Designing a minibinder against AdaA

The target is the bifunctional transcriptional activator/DNA repair enzyme AdaA from Clostridium puniceum.

Target sequence: MLNDFCIKKNTTTELKNERNLERLKIITDYIDENYKDNISLDEIATNYQFSKEYLATIFKKYMGITVGTYLKNIRLTSAYRDLMNSNYSINQLAFDNGFPNIKSFINSFKEHYGETPYKYKKNFENNLY

Starting binder sequence: RRRFRRLLREFLRELEELEESEGGTLARVLQLYLASRGEFRAAAEEEGDEGAAFFFQREFWKAFLAVVERRAAA

A model of the two together, with the target as the first chain:
């Protein structure tokens, strides 16, 4: 009886992990493909038949950060790449990467990279370090 | 950044060894990932460079997911 419980517990745990990882892949793929648009957990939960609370729980467990922080960081990573590889204005960088306004972009970029996007680009272009 | 790169290299090596072993179950791969991620997050909080930290954290995640996907395909 105890051996049966232990066997069932191990099998159940592996099945739960596999299910959680499958759903997490769906969430991260969705974010990676759609980060430039508005994204809501309600929409993801509805489209893939997850509860919003379940999504938040497994995302934090396996990623170590919230979905919202992940989305913000993906947007910042894309904006950083565009900053280094284009002549886009700072306004265009924010808009193209899904930020709701330039102030939010500048603040988030500075928090993430340590300097404003304006100063970061100027230092890179001048090569006067 | 050298610390982040070292932690990633150690994780990738251990992940490869575990995947090549006959005992590389999903549970063991997940345990390795979670432990390595925890060690990495502690280092990231000490360094304060969130941009670099996020870049390397995604590399941990991508490497782990690639192993999970190969196991599902087998």
């Amino acid at each position: 009886m105890l051996n049966d419980f232990c066997i069932k517990k191990n099998t159940t745990t592996e099945l739960k992990n596999e299910r959680n990882l499958e759903r997490l892949k769906i969430i991260t793929d969705y974010i990676d493909e759609n980060y430039k648009d508005n994204i809501s957990l309600d929409e993801i939960a509805t489209n893939y038949q997850f509860s919003k609370e379940y999504l938040a729980t497994i995302f934090k467990k396996y990623m170590g950060i919230t979905v919202g922080t992940y989305l913000k960081n993906i947007r910042l990573t894309s904006a950083y790449r565009d900053l280094m590889n284009s002549n886009y204005s700072i306004n265009q960088l924010a808009f193209d990467n899904g930020f709701p306004n330039i102030k939010s972009f500048i603040n988030s970029f500075k928090e993430h990279y340590g300097e404003t996007p304006y100063k970061y680009k100027k230092n890179f272009e001048n090569n006067l370090y | 950044r050298r610390r982040f790169r070292r932690l990633l290299r150690e994780f990738l090596r251990e992940l490869e060894e575990l995947e090549e072993s006959e005992g590389g179950t999903l549970a063991r791969v997940l345990q390795l990932y979670l432990a390595s991620r925890g060690e990495f997050r502690a280092a990231a909080e000490e360094e304060g460079d969130e941009g670099a930290a996020f870049f390397f954290q995604r590399e941990f995640w991508k490497a782990f997911l690639a192993v999970v996907e190969r196991r599902a395909a087998a």

All structures and outcomes described here are computed predictions, and none has been measured in an experiment.

What does E to P at position 50 do to the starting design? The binder's E50, in helix 3, rests against target H112.

Result: The variant ranks far lower, with no reliably modelled complex, and the starting sequence remains the working design. Proline removes a charge and restricts the backbone, which may be unhelpful in this particular sequence, but the contacts do not establish a cause.

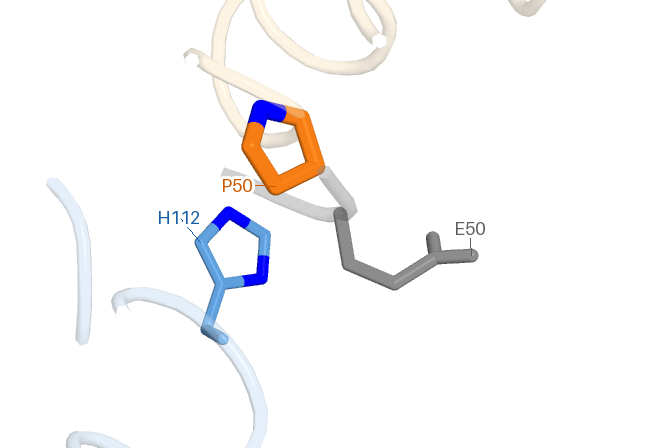
E to P at position 50 beside target H112, with the old side chain gray, the new one orange and the target blue. These views use one predicted model apiece and draw its polar contacts as dashes; the discussion ignores those that don't recur across predictions.

How does the binder fare with Y to F at position 33 and E to Y at position 69? Y33, in helix 2, hydrogen-bonds to the backbone of target Y62. E69, in helix 3, lies against target K25 and forms a salt bridge with it.

Result: Predicted binding is greatly reduced, and neither edit is kept. The binder has no dependable placement. Phenylalanine lacks the hydroxyl for the hydrogen bond and tyrosine lacks the charge for the salt bridge, so either loss could be responsible.

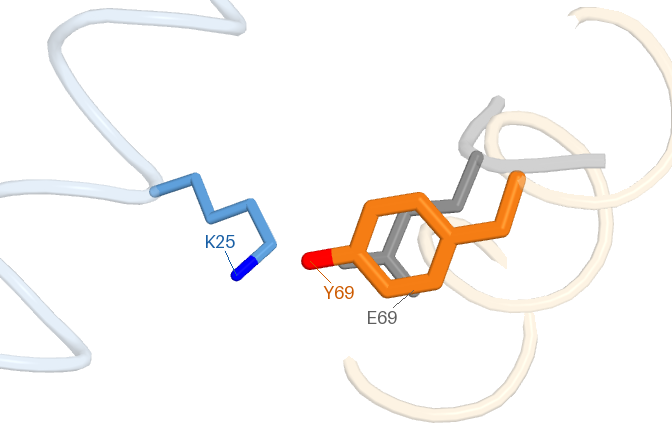
E to Y at position 69, shown with target K25.

What follows from G to H at position 51 and Q to V at position 57, both in helix 3? G51 shares a backbone-to-backbone hydrogen bond with target H112, and Q57 hydrogen-bonds to the backbone of target M63.

Result: The pair is predicted to be deleterious and is dropped. The bound arrangement is uncertain. Histidine may be too bulky where the backbones meet, and valine cannot make glutamine's side-chain hydrogen bond, but these effects cannot be separated.

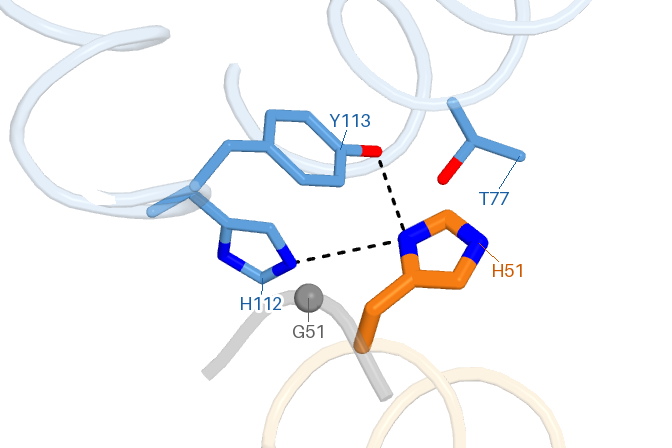
G to H at position 51, with target T77, H112 and Y113.

What about G to A at position 51 with A to K at position 72? G51 makes the backbone bond to target H112, while A72, near the end of helix 3, has no consistent target partner.

Result: This variant ranks higher and becomes the working design. A51 preserves the backbone bond and nestles against target H112 and Y113, and K72 forms a salt bridge with target E22. A methyl group plausibly fills a small space beside the rings, while lysine complements an acidic residue. Either or both could account for the gain.

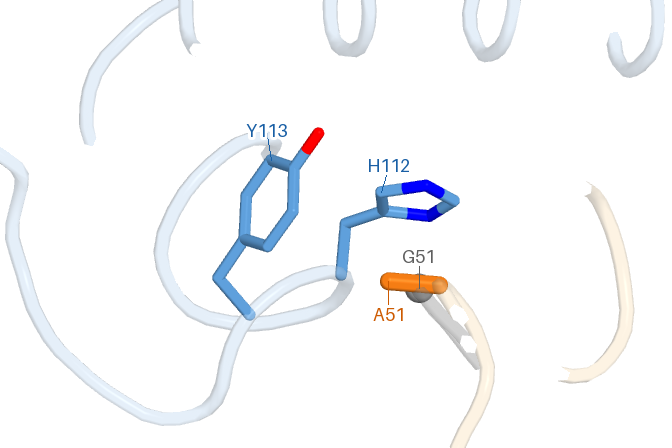
G to A at position 51, with target H112 and Y113.

How does E to W at position 69 affect the prediction? In the working design, E69 still lies against target K25, although without the earlier salt bridge.

Result: The variant is much less likely to bind, by the model, and is set aside. No convincing complex emerges. A large, uncharged ring probably suits the surroundings of the target lysine less well than a flexible acid does.

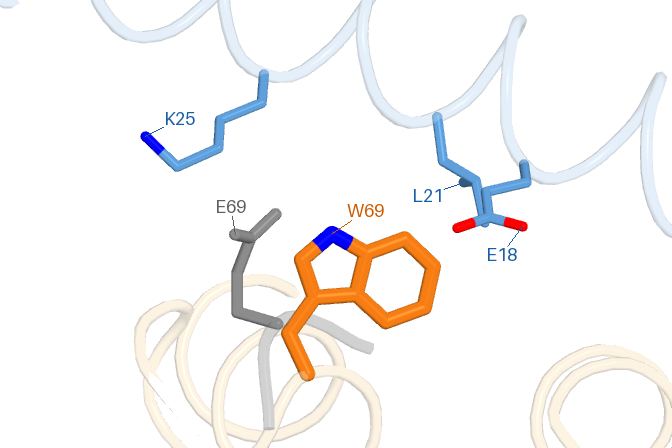
E to W at position 69, with target E18, L21 and K25.

What is the effect of Q to L at position 31? Q31 sits in helix 2 and has no persistent contact with the target.

Result: The edit is predicted to be strongly deleterious, so Q31 stays. The model cannot place the binder with confidence, and no direct contact explains why. Exchanging a polar side chain for a hydrophobic one might alter how the binder's own helices assemble.

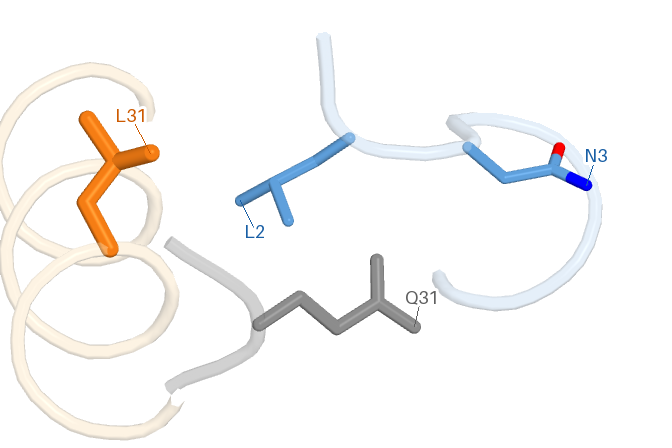
Q to L at position 31, with target L2 and N3.

What happens with V to L at position 29, R to H at position 58 and R to K at position 71? V29, in helix 2, has no regular target partner. In helix 3, R58 forms a salt bridge with target D32, hydrogen-bonds to target Y70 and lies against target Y70 and I74. R71 forms a salt bridge with target E14.

Result: Predicted binding is improved, and all three edits enter the working design. H58 hydrogen-bonds to target D32 and Y70 and retains the packing with Y70 and I74. Neither L29 nor K71 steadily touches the target, and binder L26 trades contact with target E14 for L21. A compact polar ring may suit the partly polar, partly hydrophobic site around position 58, though its contribution is not isolated.

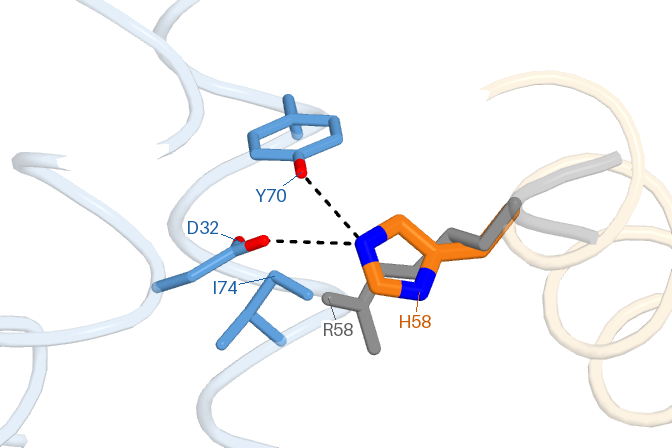
R to H at position 58, with target D32, Y70 and I74.

Where does a variant rank with L to N at position 26, L to F at position 29 and A to K at position 74? L26, in helix 2, touches target F5, N17, E18 and L21. Binder L29 and the terminal A74 make no lasting target contacts.

Result: It ranks lower and is not kept. N26 touches and hydrogen-bonds to target E18 alone, F29 and K74 find no steady partners, and binder W61 loses contact with target L21. The new hydrogen bond may be poor compensation for leucine's broader packing, although the other edits could also matter.

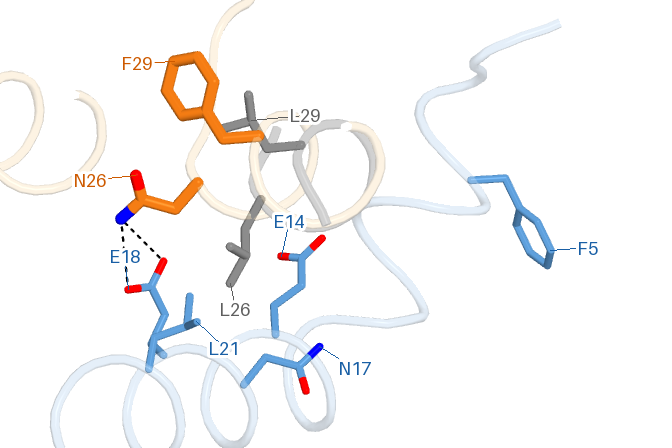
L to N at position 26 and L to F at position 29, with target F5, E14, N17, E18 and L21.

What comes of Y to E at position 33 together with F to M at position 54? Y33 bonds to the backbone of target Y62, while F54, in helix 3, sits among target I65, Y70, N73 and I74.

Result: Predicted binding is sharply reduced, with no well-defined complex, and both edits are discarded. Charged glutamate cannot donate a hydrogen bond as tyrosine does, and methionine lacks phenylalanine's rigid, flat surface. Either difference might unsettle the interface.

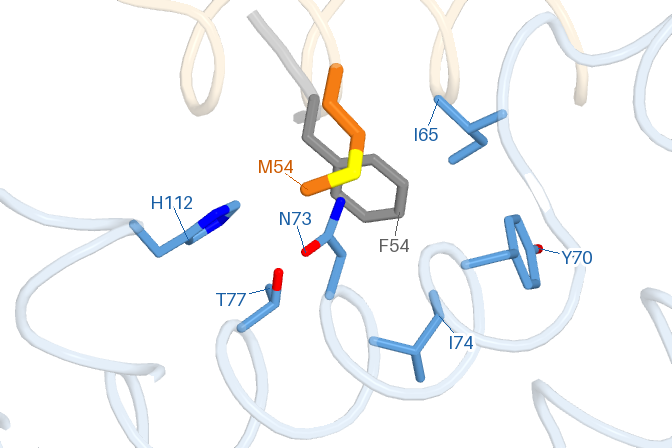
F to M at position 54, with target I65, Y70, N73, I74, T77 and H112.

How does the model respond to L to Y at position 65? L65, in helix 3, leans on target K25.

Result: The variant ranks far lower, and L65 is retained. The binder's position on the target becomes uncertain. Leucine probably fits along the hydrocarbon part of the lysine, where a longer aromatic side chain with a polar tip may be hard to accommodate.

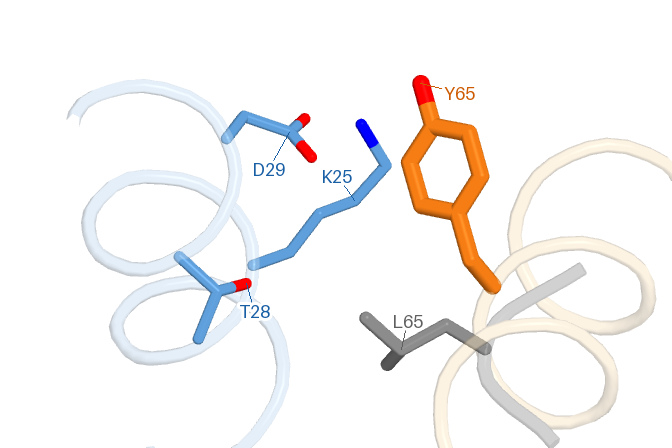
L to Y at position 65, with target K25, T28 and D29.

What does F to Q at position 54 do on its own? F54 occupies the patch formed by target I65, Y70, N73 and I74.

Result: The variant is far less likely to bind, by the model, and F54 stays. There is no trustworthy bound structure, but this time the loss belongs to a single edit. A polar amide is probably a poor substitute for a hydrophobic ring among two isoleucines and a tyrosine.

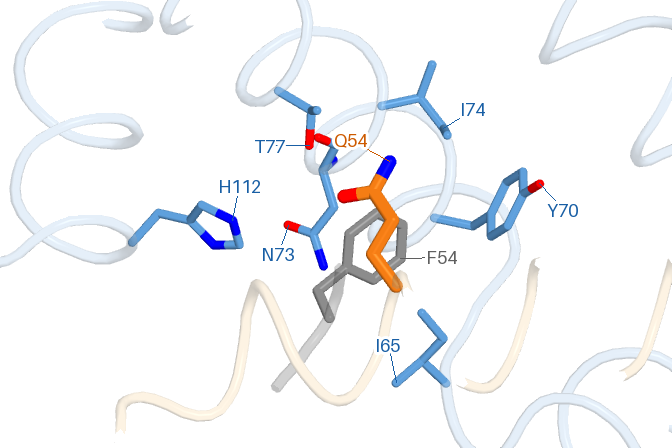
F to Q at position 54, with target I65, Y70, N73, I74, T77 and H112.

What about H to D at position 58? H58 hydrogen-bonds to target D32 and Y70 and rests against target Y70 and I74.

Result: The edit is predicted to be highly deleterious and is rejected. The model settles on no clear binding arrangement. Aspartate would bring a negative charge near target D32 and offer less packing surface than either arginine or histidine, which plausibly explains the drop.

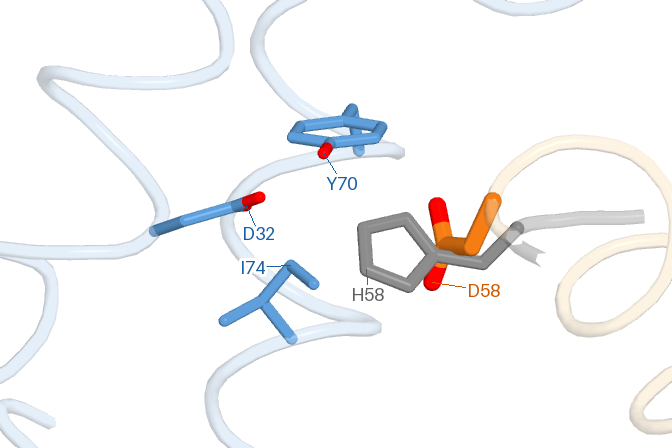
H to D at position 58, with target D32, Y70 and I74.

How does E to K at position 69 fare? The binder's E69 lies alongside target K25.

Result: Predicted binding is greatly reduced, no reliable complex appears, and E69 remains. The two lysines may repel each other. Together with the tyrosine and tryptophan variants, this suggests that a negative charge is useful here even without a steady salt bridge.

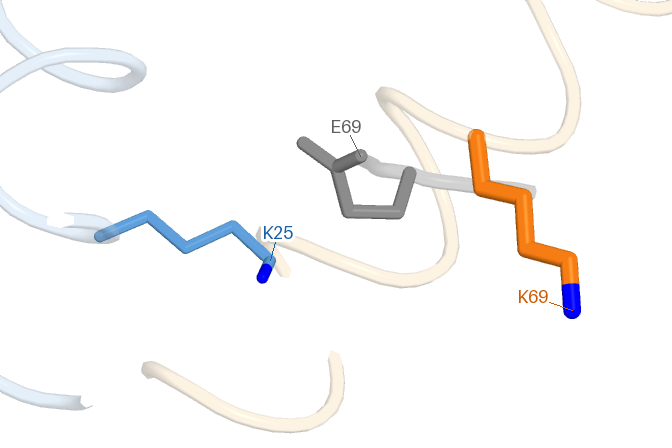
E to K at position 69, shown with target K25.

What does E to P at position 50 do in the present working design? Here E50 only grazes target H112.

Result: The variant ranks far higher and becomes the working design. P50 just brushes target E111 and H112. Elsewhere, binder L26 gains packing and a backbone hydrogen bond with target E14 while leaving target L21. Binder R37 gains contact with target G64, and binder Q57 loses its bond to target M63.

The same edit ranks far lower in the starting sequence, so its effect depends on the edits adopted since. Proline's own slight contacts do not explain the gain. It may shape the beginning of helix 3 favorably when followed by alanine instead of glycine, but no variant isolates that pairing.

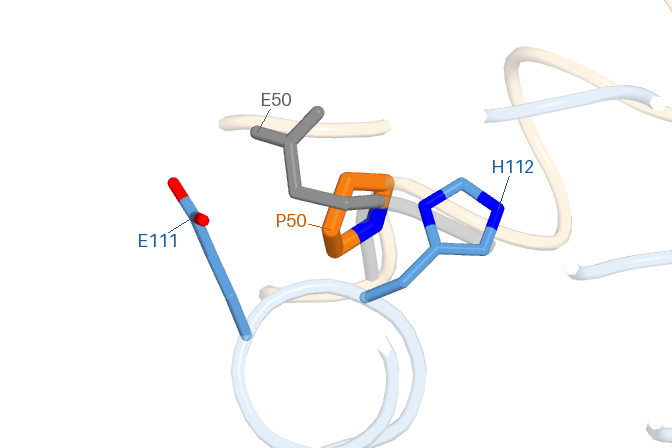
E to P at position 50, with target E111 and H112.

What follows from A to F at position 27 and F to H at position 54? A27, in helix 2, makes only glancing contact with target E14. F54 lies against target I65, Y70, N73 and I74.

Result: The variant is much less likely to bind, by the model, and the working design stands. The binder cannot be placed reliably. Histidine keeps a ring but may be too small and polar for this patch, while phenylalanine at position 27 could crowd its neighbors. Their shares of the loss are unknown.

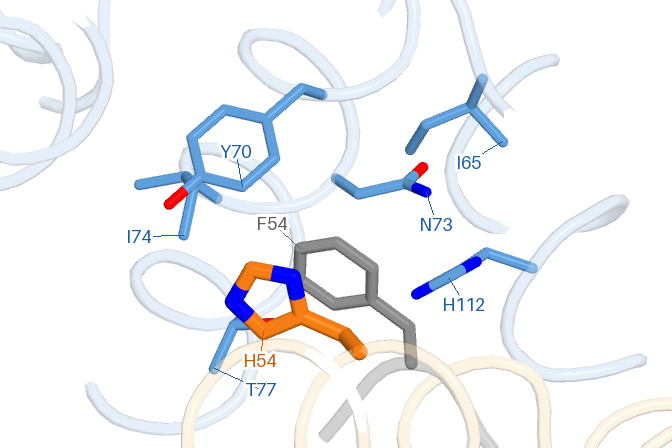
F to H at position 54, with target I65, Y70, N73, I74, T77 and H112.

What is the effect of E to R at position 10? E10 belongs to helix 1 and has no sustained contact with the target.

Result: Predicted binding is reduced, and E10 is kept. R10 has no steady target partner either. Binder L26 gives up its contacts with target E14 for target L21, and binder R41 replaces R37 against target G64, also hydrogen-bonding to its backbone. The charge reversal may shift the binder indirectly, but the contacts give no clear cause.

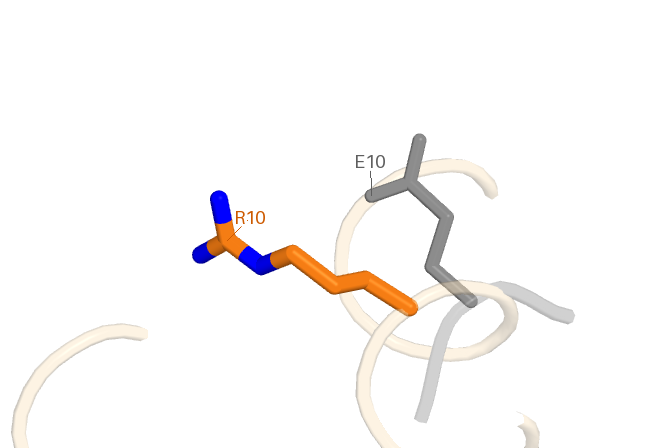
E to R at position 10, with no target residue near enough to be drawn.

The best design overall carries V to L at position 29, E to P at position 50, G to A at position 51, R to H at position 58, R to K at position 71 and A to K at position 72. It ranks far higher than the start, and its interface is predicted with confidence.

Final binder sequence: RRRFRRLLREFLRELEELEESEGGTLARLLQLYLASRGEFRAAAEEEGDPAAAFFFQHEFWKAFLAVVERKKAA

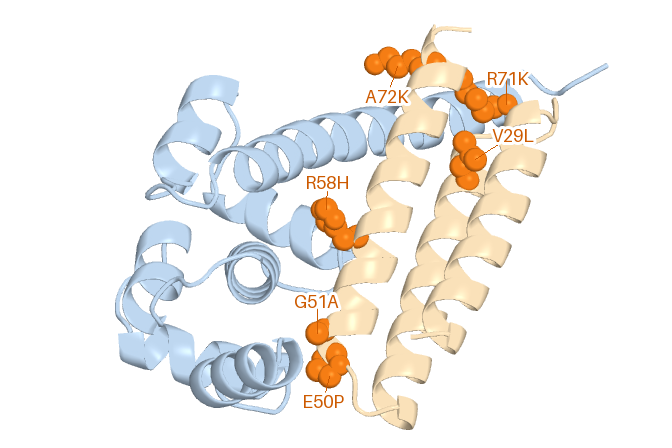
The final complex, with the target pale blue, the binder pale orange and side chains that differ from the start as orange spheres.

Against this target, the predictions favor an interface built on binder helices 2 and 3, with well-fitted hydrophobic side chains. F54 covers target I65, Y70, N73 and I74. L26 meets target E14, N17 and E18, and L65 lies on target K25. W61 touches target L21, L24, T28 and M63, with binder L30 and F64 adding further packing, although no variant tests these three.

Among polar contacts, the predictions favor donors toward the target backbone at K61 and Y62, supplied by Y33 and the untested R37. They also favor histidine at position 58 beside target D32 and Y70, glutamate at 69 beside target K25, and lysine at 72 beside target E22. Near target H112 and Y113, they favor a small alanine at 51, with proline at 50 once the other retained edits are present. The support for A51, H58 and K72 over the starting residues comes from combined edits.

The predictions disfavor polar replacements for F54, an acid at 58, tyrosine at 65, and aromatic or positive side chains at 69. With less certainty, they argue against replacing L26 or Y33 and against bulk at 27 or 51. They also favor leaving Q31 and E10 in place, even though neither steadily touches the target.